# Nanobody substitutions at a helical surface of a Streptomyces DUF222 protein

A helical glutamate, met by a tyrosine, a threonine and a lysine of the starting nanobody, marked the binding site on the target, a DUF222 domain-containing protein from Streptomyces.

Target sequence: MNTTTRALNQAEILVLIDAVLGWDLNGPGLPEPEIALGMVEDLTAYGRIAAGTLCTLCLSIPAHSAAGHGAQATLSEASRRLYLPPPHVTRRAVAHRAQNLARLCRALFRATAQVEEQARIARHTSQHVAQEGTPG

Starting nanobody: QVQLQESGGGLVQPGGSLRLSCAASGSITSRNLVGWYRQTPGNQRELVATIGSEGSTAYADSLKGRFTISRENAENTVYLQMNSLKPEDTAIYYCKYAMRIWPVRYESYWGQGTQVTVSS

Predicted structure:
């Protein structure tokens, strides 16, 4: 199989997210539907990877933490929005789908950053509590 | 440069089938999107179906169910299977490759078109 499409790296996906979110859905500047559909593909592929990563990272923090709660809300949204059927093949419909996916990817980035910070804090707090005389 | 060769058009009776092919050669990027368009005299080209590099497809609502787009990436070839053809499907059919140059920029290439005529 010589044509496995390479997923965009994080820098590339951020450029794409910014461009997509800049579109005016009511304006004349929307890309042709097939180009926007390619962007939907890119955002979906990246979002699925990011959601999987976030799911795994959540295993390293307390589920009841603010970051854990936020991540579960984001993952619940991702489980629906990353598997929708294809949009109608009009400029506006495909662009709208791309924008919704771009917002989801941003939410996944934010949730991931929050979980990573909570994981660092949880490791530090667990070590600190153990050193200060956790009974056991 | 990229060159596109459409084939498979022709004359067919209503209810018949045709399979269009679009073979691309030259500097083909792995990240490309292909659309089939059709055009009747006096009208703008209309998108019929599109397929992404990962095989995602989308179709014009009025054509869903009768037409199927597919691709063979090893051969840089995209197909449009057209079934249950009607006289209103008579048009010149064009393939268009949109190739990613930058994360948000594409370069597009059009084929020369292949005539499909559905007539008794």

With each chain numbered sequentially, not by an antibody scheme, that glutamate was E34. The target's acidic E12, E41 and D42 shared the site with its nonpolar V15, L16, I35 and L37 and a loop spanning P86 to V89. All structures were computed, and each effect came from comparing predicted interfaces rather than from measurement.

1. Once S30G and V104P were made, the binder was predicted to grip the target about as tightly as the starting design, which remained the running best. In CDR3, P104 kept the target's V15 and L16 but traded A19 for E12, while position 30 in CDR1 stayed peripheral. Hydrogen bonding to the target's E41 passed from the binder's S56 to S53, so gains may have offset losses.

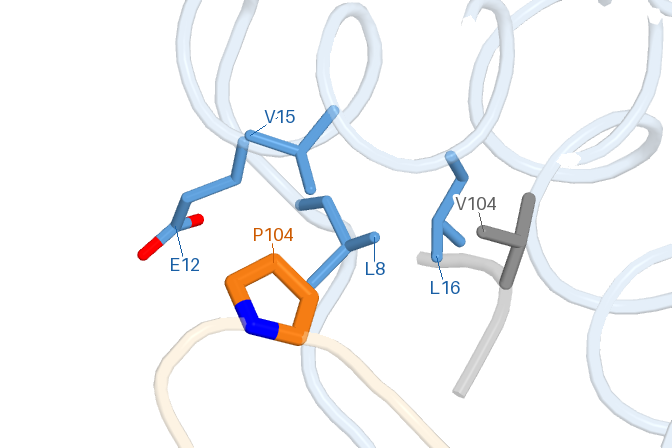
V104P beside target L8, E12, V15 and L16, with the old binder laid onto the new pose, the old side chain gray, the new one orange and target residues blue. These views use one predicted model apiece and draw its polar contacts as dashes; the text counts only contacts that most of the models share.

2. For predicted binding, R31G with A98M was severely detrimental. In CDR1, R31 had formed a salt bridge with the target's D42 and hydrogen-bonded to its R6 backbone, while A98 in CDR3 had rested against its I35. The candidate could not be placed reliably, so losing the arginine and crowding by methionine were both only possible causes.

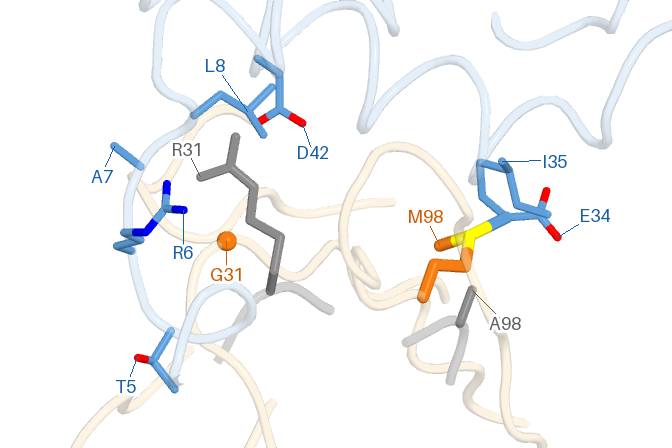
R31G and A98M with target T5, R6, I35 and D42.

3. With S53M and E54D in CDR2, modelled binding came out about equal to the running best. M53 gained packing and a backbone hydrogen bond with the target's T3. However, D54 put a negative charge near the target's E41, and the binder's S56 lost its hold there, perhaps cancelling the gain. Neither substitution was kept.

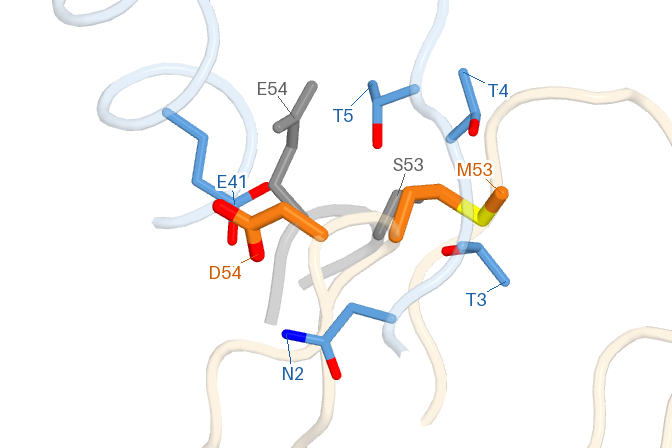
S53M and E54D with target N2, T3, T4, T5 and E41.

4. Once A58L and R100K were made, the predicted grip was far tighter, and this candidate became the running best. In CDR2, A58 had reached only the target's L37, whereas leucine also reached P87 and V89, plausibly filling a nonpolar space between helix and loop. In CDR3, K100 preserved the salt bridge to the target's D42 but lost its L8. This comparison alone could not divide the credit.

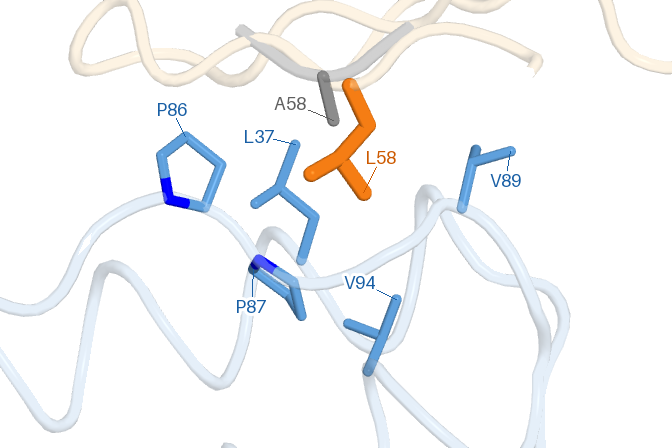
A58L with target L37, P86, P87, V89 and V94.

5. For computed binding, S30N with G52A was highly detrimental. N30 merely grazed the target's T5. With alanine at CDR2 position 52, the binder's neighbouring S53 and E54 lost hydrogen bonds to the target's E41. Glycine's small size or backbone freedom may have helped this loop fit, although the substitutions were not separated.

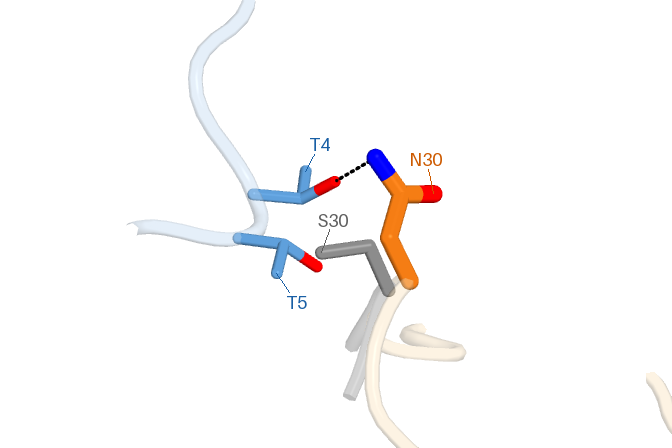
S30N with target T4 and T5.

6. With S30A, predicted binding was about equal to the running best, so serine stayed. Neither side chain made lasting contact with the target, suggesting that this CDR1 position contributed little.

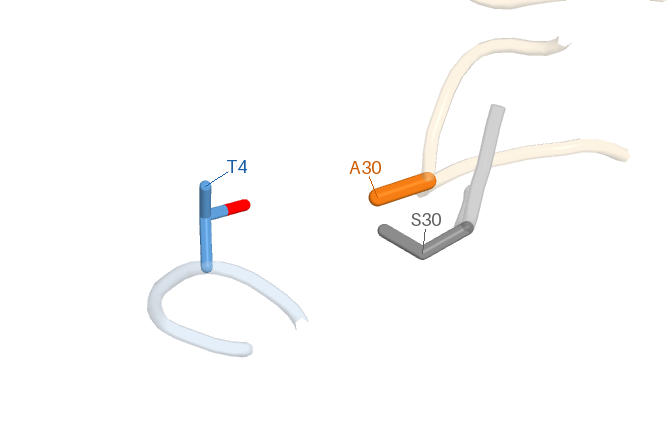
S30A with target T4.

7. Once T50S and L58K were made in CDR2, the binder was expected to hold the target far more loosely. T50 had leaned on the target's E34, and L58 on its L37, P87 and V89. No dependable binding arrangement emerged. Burying lysine's charge in that nonpolar patch was a plausible cost, but losing threonine's methyl group could also have mattered.

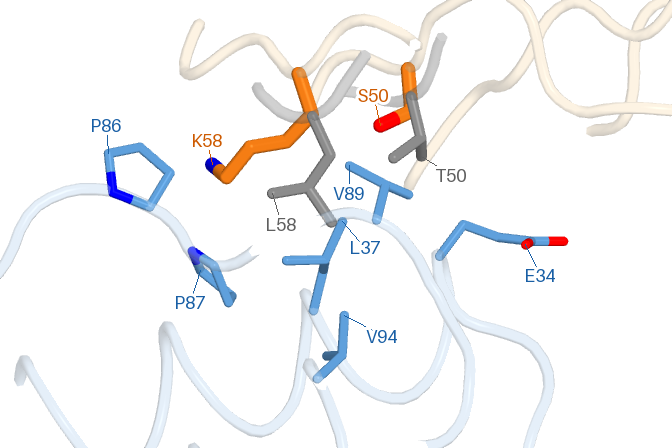
T50S and L58K with target E34, L37, P87 and V89.

8. For predicted binding, E54L was beneficial, and it joined the running best. Leucine kept the packing against the target's T5 and E41 and the backbone hydrogen bond to E41. The hydrogen bond to T5 disappeared, as did one from the binder's S53 to E41. A nonpolar side chain apparently suited this spot better, perhaps by covering the surface without setting one acid beside another.

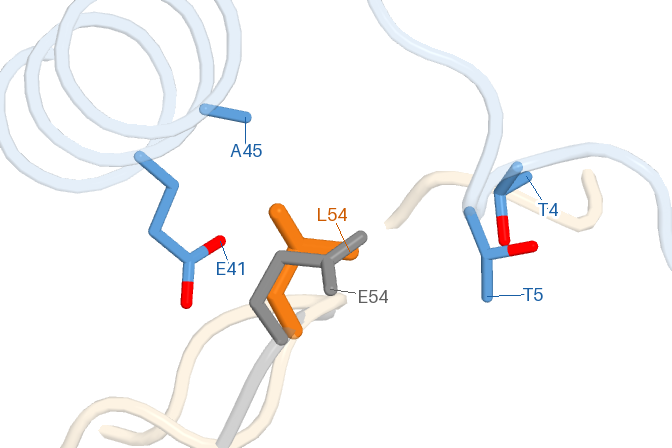
E54L with target T4, T5, E41 and A45.

9. With Y59R, computed binding roughly matched the running best, and the substitution was dropped. Both CDR2 side chains only brushed the target's V89. New contacts appeared elsewhere, including from the binder's L58 to the target's P33 and V94, but brought no evident advantage.

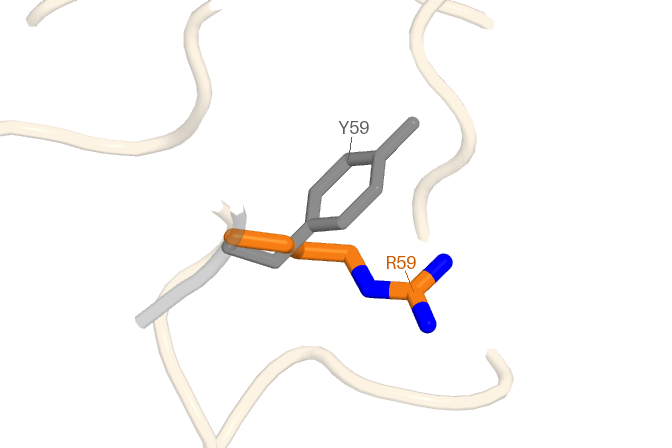
Y59R, with no target residue near enough to be drawn.

10. Once V104I was made, the modelled grip was about as tight as before, so valine stayed. Isoleucine covered the same V15, L16 and A19 on the target helix, and its extra carbon found no new partner.

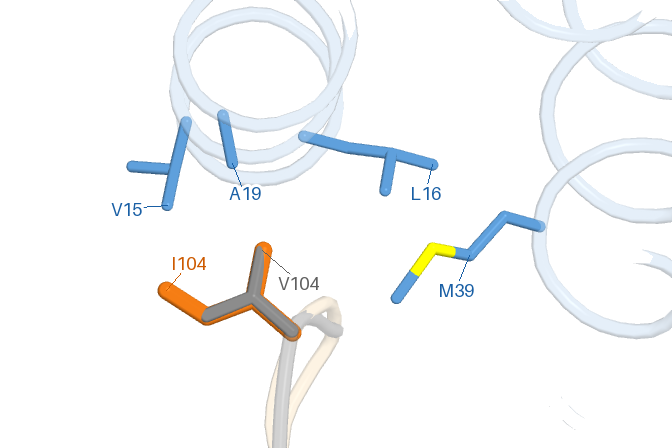
V104I with target V15, L16, A19 and M39.

11. For predicted binding, L54K with Y106F was detrimental. K54 still met the target's E41 and exchanged T5 for A45, but formed no salt bridge. In CDR3, F106 lay against the target's I35 as tyrosine had. Lysine may have paid to shed water without gaining a charged partner, though the missing tyrosine hydroxyl could not be excluded as a cause.

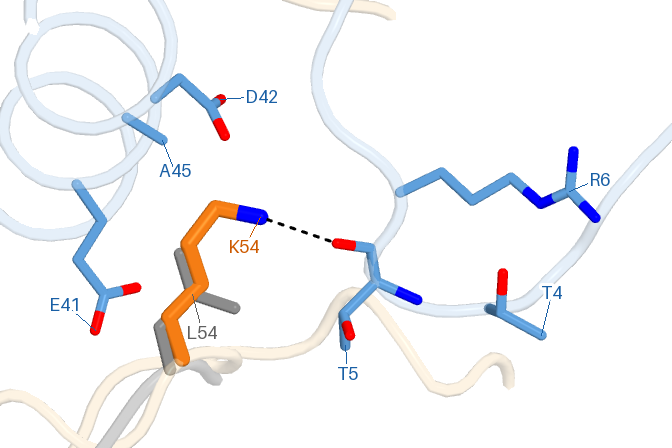
L54K with target T5, E41, D42 and A45.

12. With K100R, expected binding came out level with the running best, and lysine was retained. Arginine kept the salt bridge to the target's D42, touched its L8 and hydrogen-bonded to its R6 backbone. Either positive residue seemed adequate, and this reversal pointed to A58L as the main source of the gain in candidate 4.

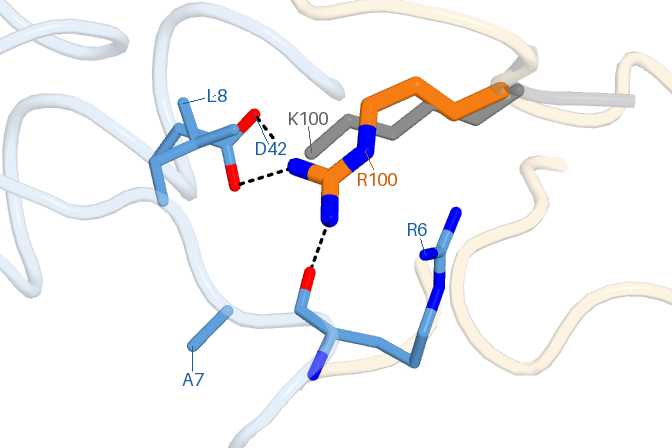
K100R with target R6, A7, L8 and D42.

13. Once K96M was made, the binder was predicted to grip more loosely than the running best. This CDR3 lysine had lain along the target's E34 and formed a salt bridge with it. Methionine, similar in length but uncharged, hardly reached E34, and the binder's L33 lost contact there too. The charge pair was therefore probably what made lysine useful.

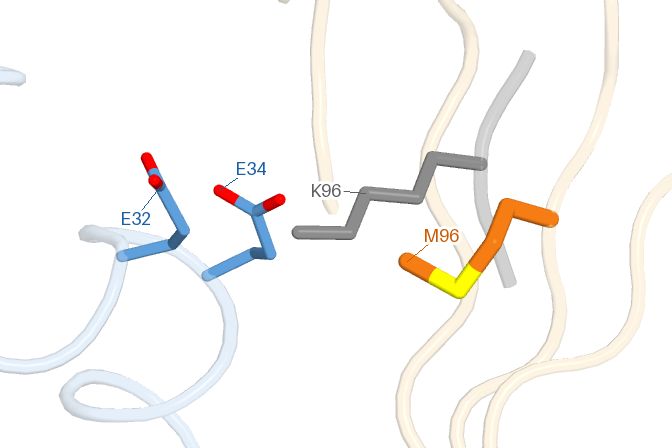
K96M with target E32 and E34.

14. For modelled binding, P103A was beneficial, and it was carried forward. Proline had simply rested on the target's E12, whereas alanine made a backbone hydrogen bond to it and contacted V15. Elsewhere in CDR3, K100 gained a salt bridge to the target's E12, W102 settled against that same residue, and V104 reached the target's M39. Replacing proline frees a backbone NH and relaxes the chain, which may have let the loop seat better.

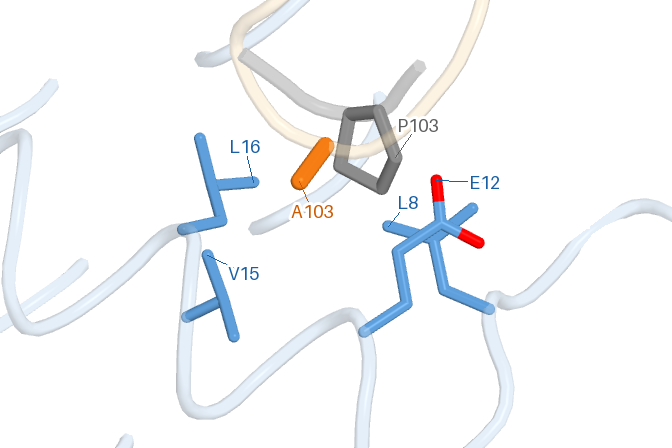
P103A with target L8, E12, V15 and L16.

15. With V104I, now beside A103, predicted binding was about equal to the running best, and valine again stayed. Both side chains met the target's L16, A19 and M39, suggesting that valine was already large enough. The binder's framework D61 lost its hydrogen bond to the target's H88 without a clear net cost.

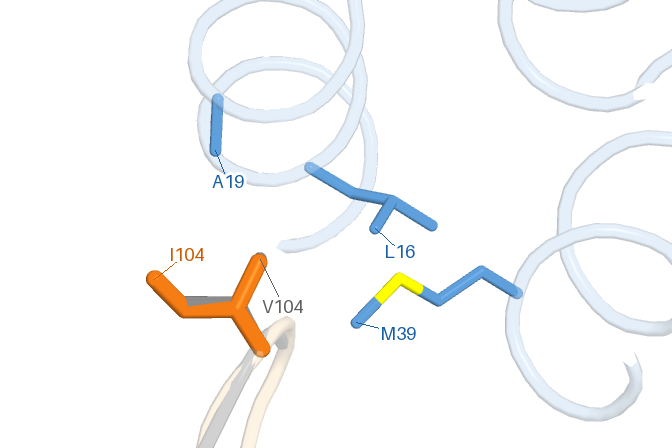
V104I with target L16, A19 and M39.

16. Once G52D was made, the computed grip loosened. Glycine had only skimmed the target's L37 and E41, while aspartate brought a like charge near E41, and the binder's L54 lost its backbone hydrogen bond there. Repulsion probably contributed, but the earlier alanine candidate also disturbed this loop's hydrogen bonds, hinting that even a small side chain fitted poorly.

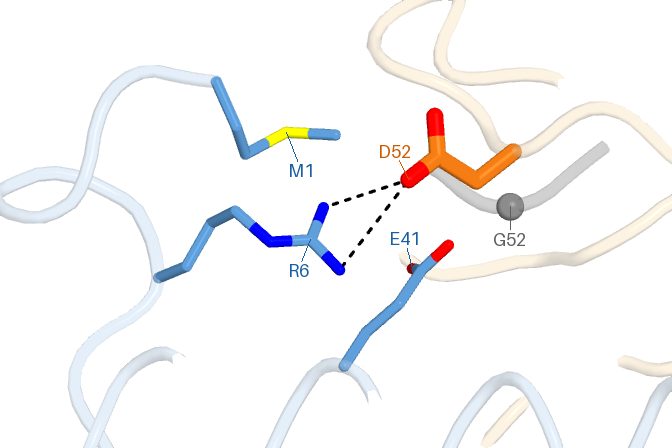
G52D with target M1, R6 and E41.

17. For predicted binding, T50R was strongly detrimental. Arginine kept contact with the target's E34 and added L37, yet formed no salt bridge. Meanwhile the binder's framework L47 lost the target's P33 and V89, and the binder's S56 lost L37. The bulky side chain seemingly pried apart the neighbouring packing.

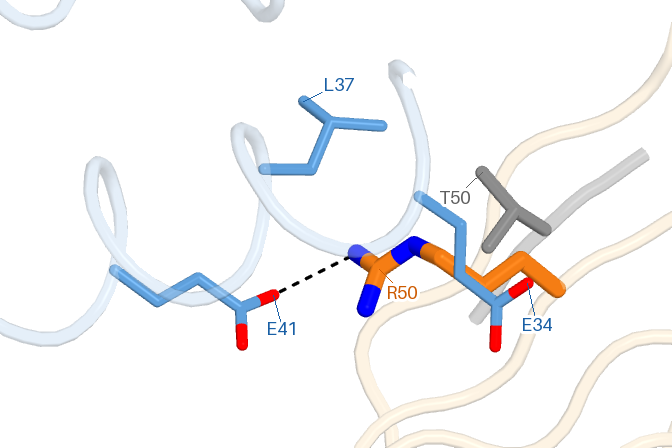
T50R with target E34, L37 and E41.

The overall best was candidate 14, carrying E54L, A58L, R100K and P103A. It had a confidently modelled interface and was predicted to bind far better than the starting nanobody.

Final sequence: QVQLQESGGGLVQPGGSLRLSCAASGSITSRNLVGWYRQTPGNQRELVATIGSLGSTLYADSLKGRFTISRENAENTVYLQMNSLKPEDTAIYYCKYAMKIWAVRYESYWGQGTQVTVSS

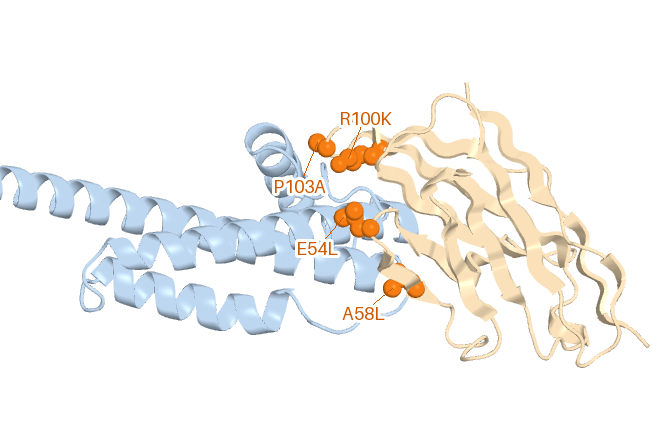
The whole final complex, with the target pale blue, the binder pale orange and side chains that differ from the start as orange spheres.

The predictions favored a binder with nonpolar side chains on either side of its CDR2 turn: leucine at 58, spanning the target's L37, P87 and V89, and leucine at 54, beside its E41. In CDR3 they favored lysine at 96 for the target's E34, lysine or arginine at 100 for its D42, alanine over proline at 103 for a backbone hydrogen bond to its E12, and a modest nonpolar residue at 104. They also supported keeping the binder's compact T50 and G52 and, less certainly, R31, while positions 30 and 59 offered little. The changes to avoid were bulk at 50, an added side chain at 52, loss of charge at 96 and, judging from paired substitutions, lysine at 54 or 58. Although the site was acidic, positive charge appeared useful only where it could reach a partner without disturbing the surrounding packing.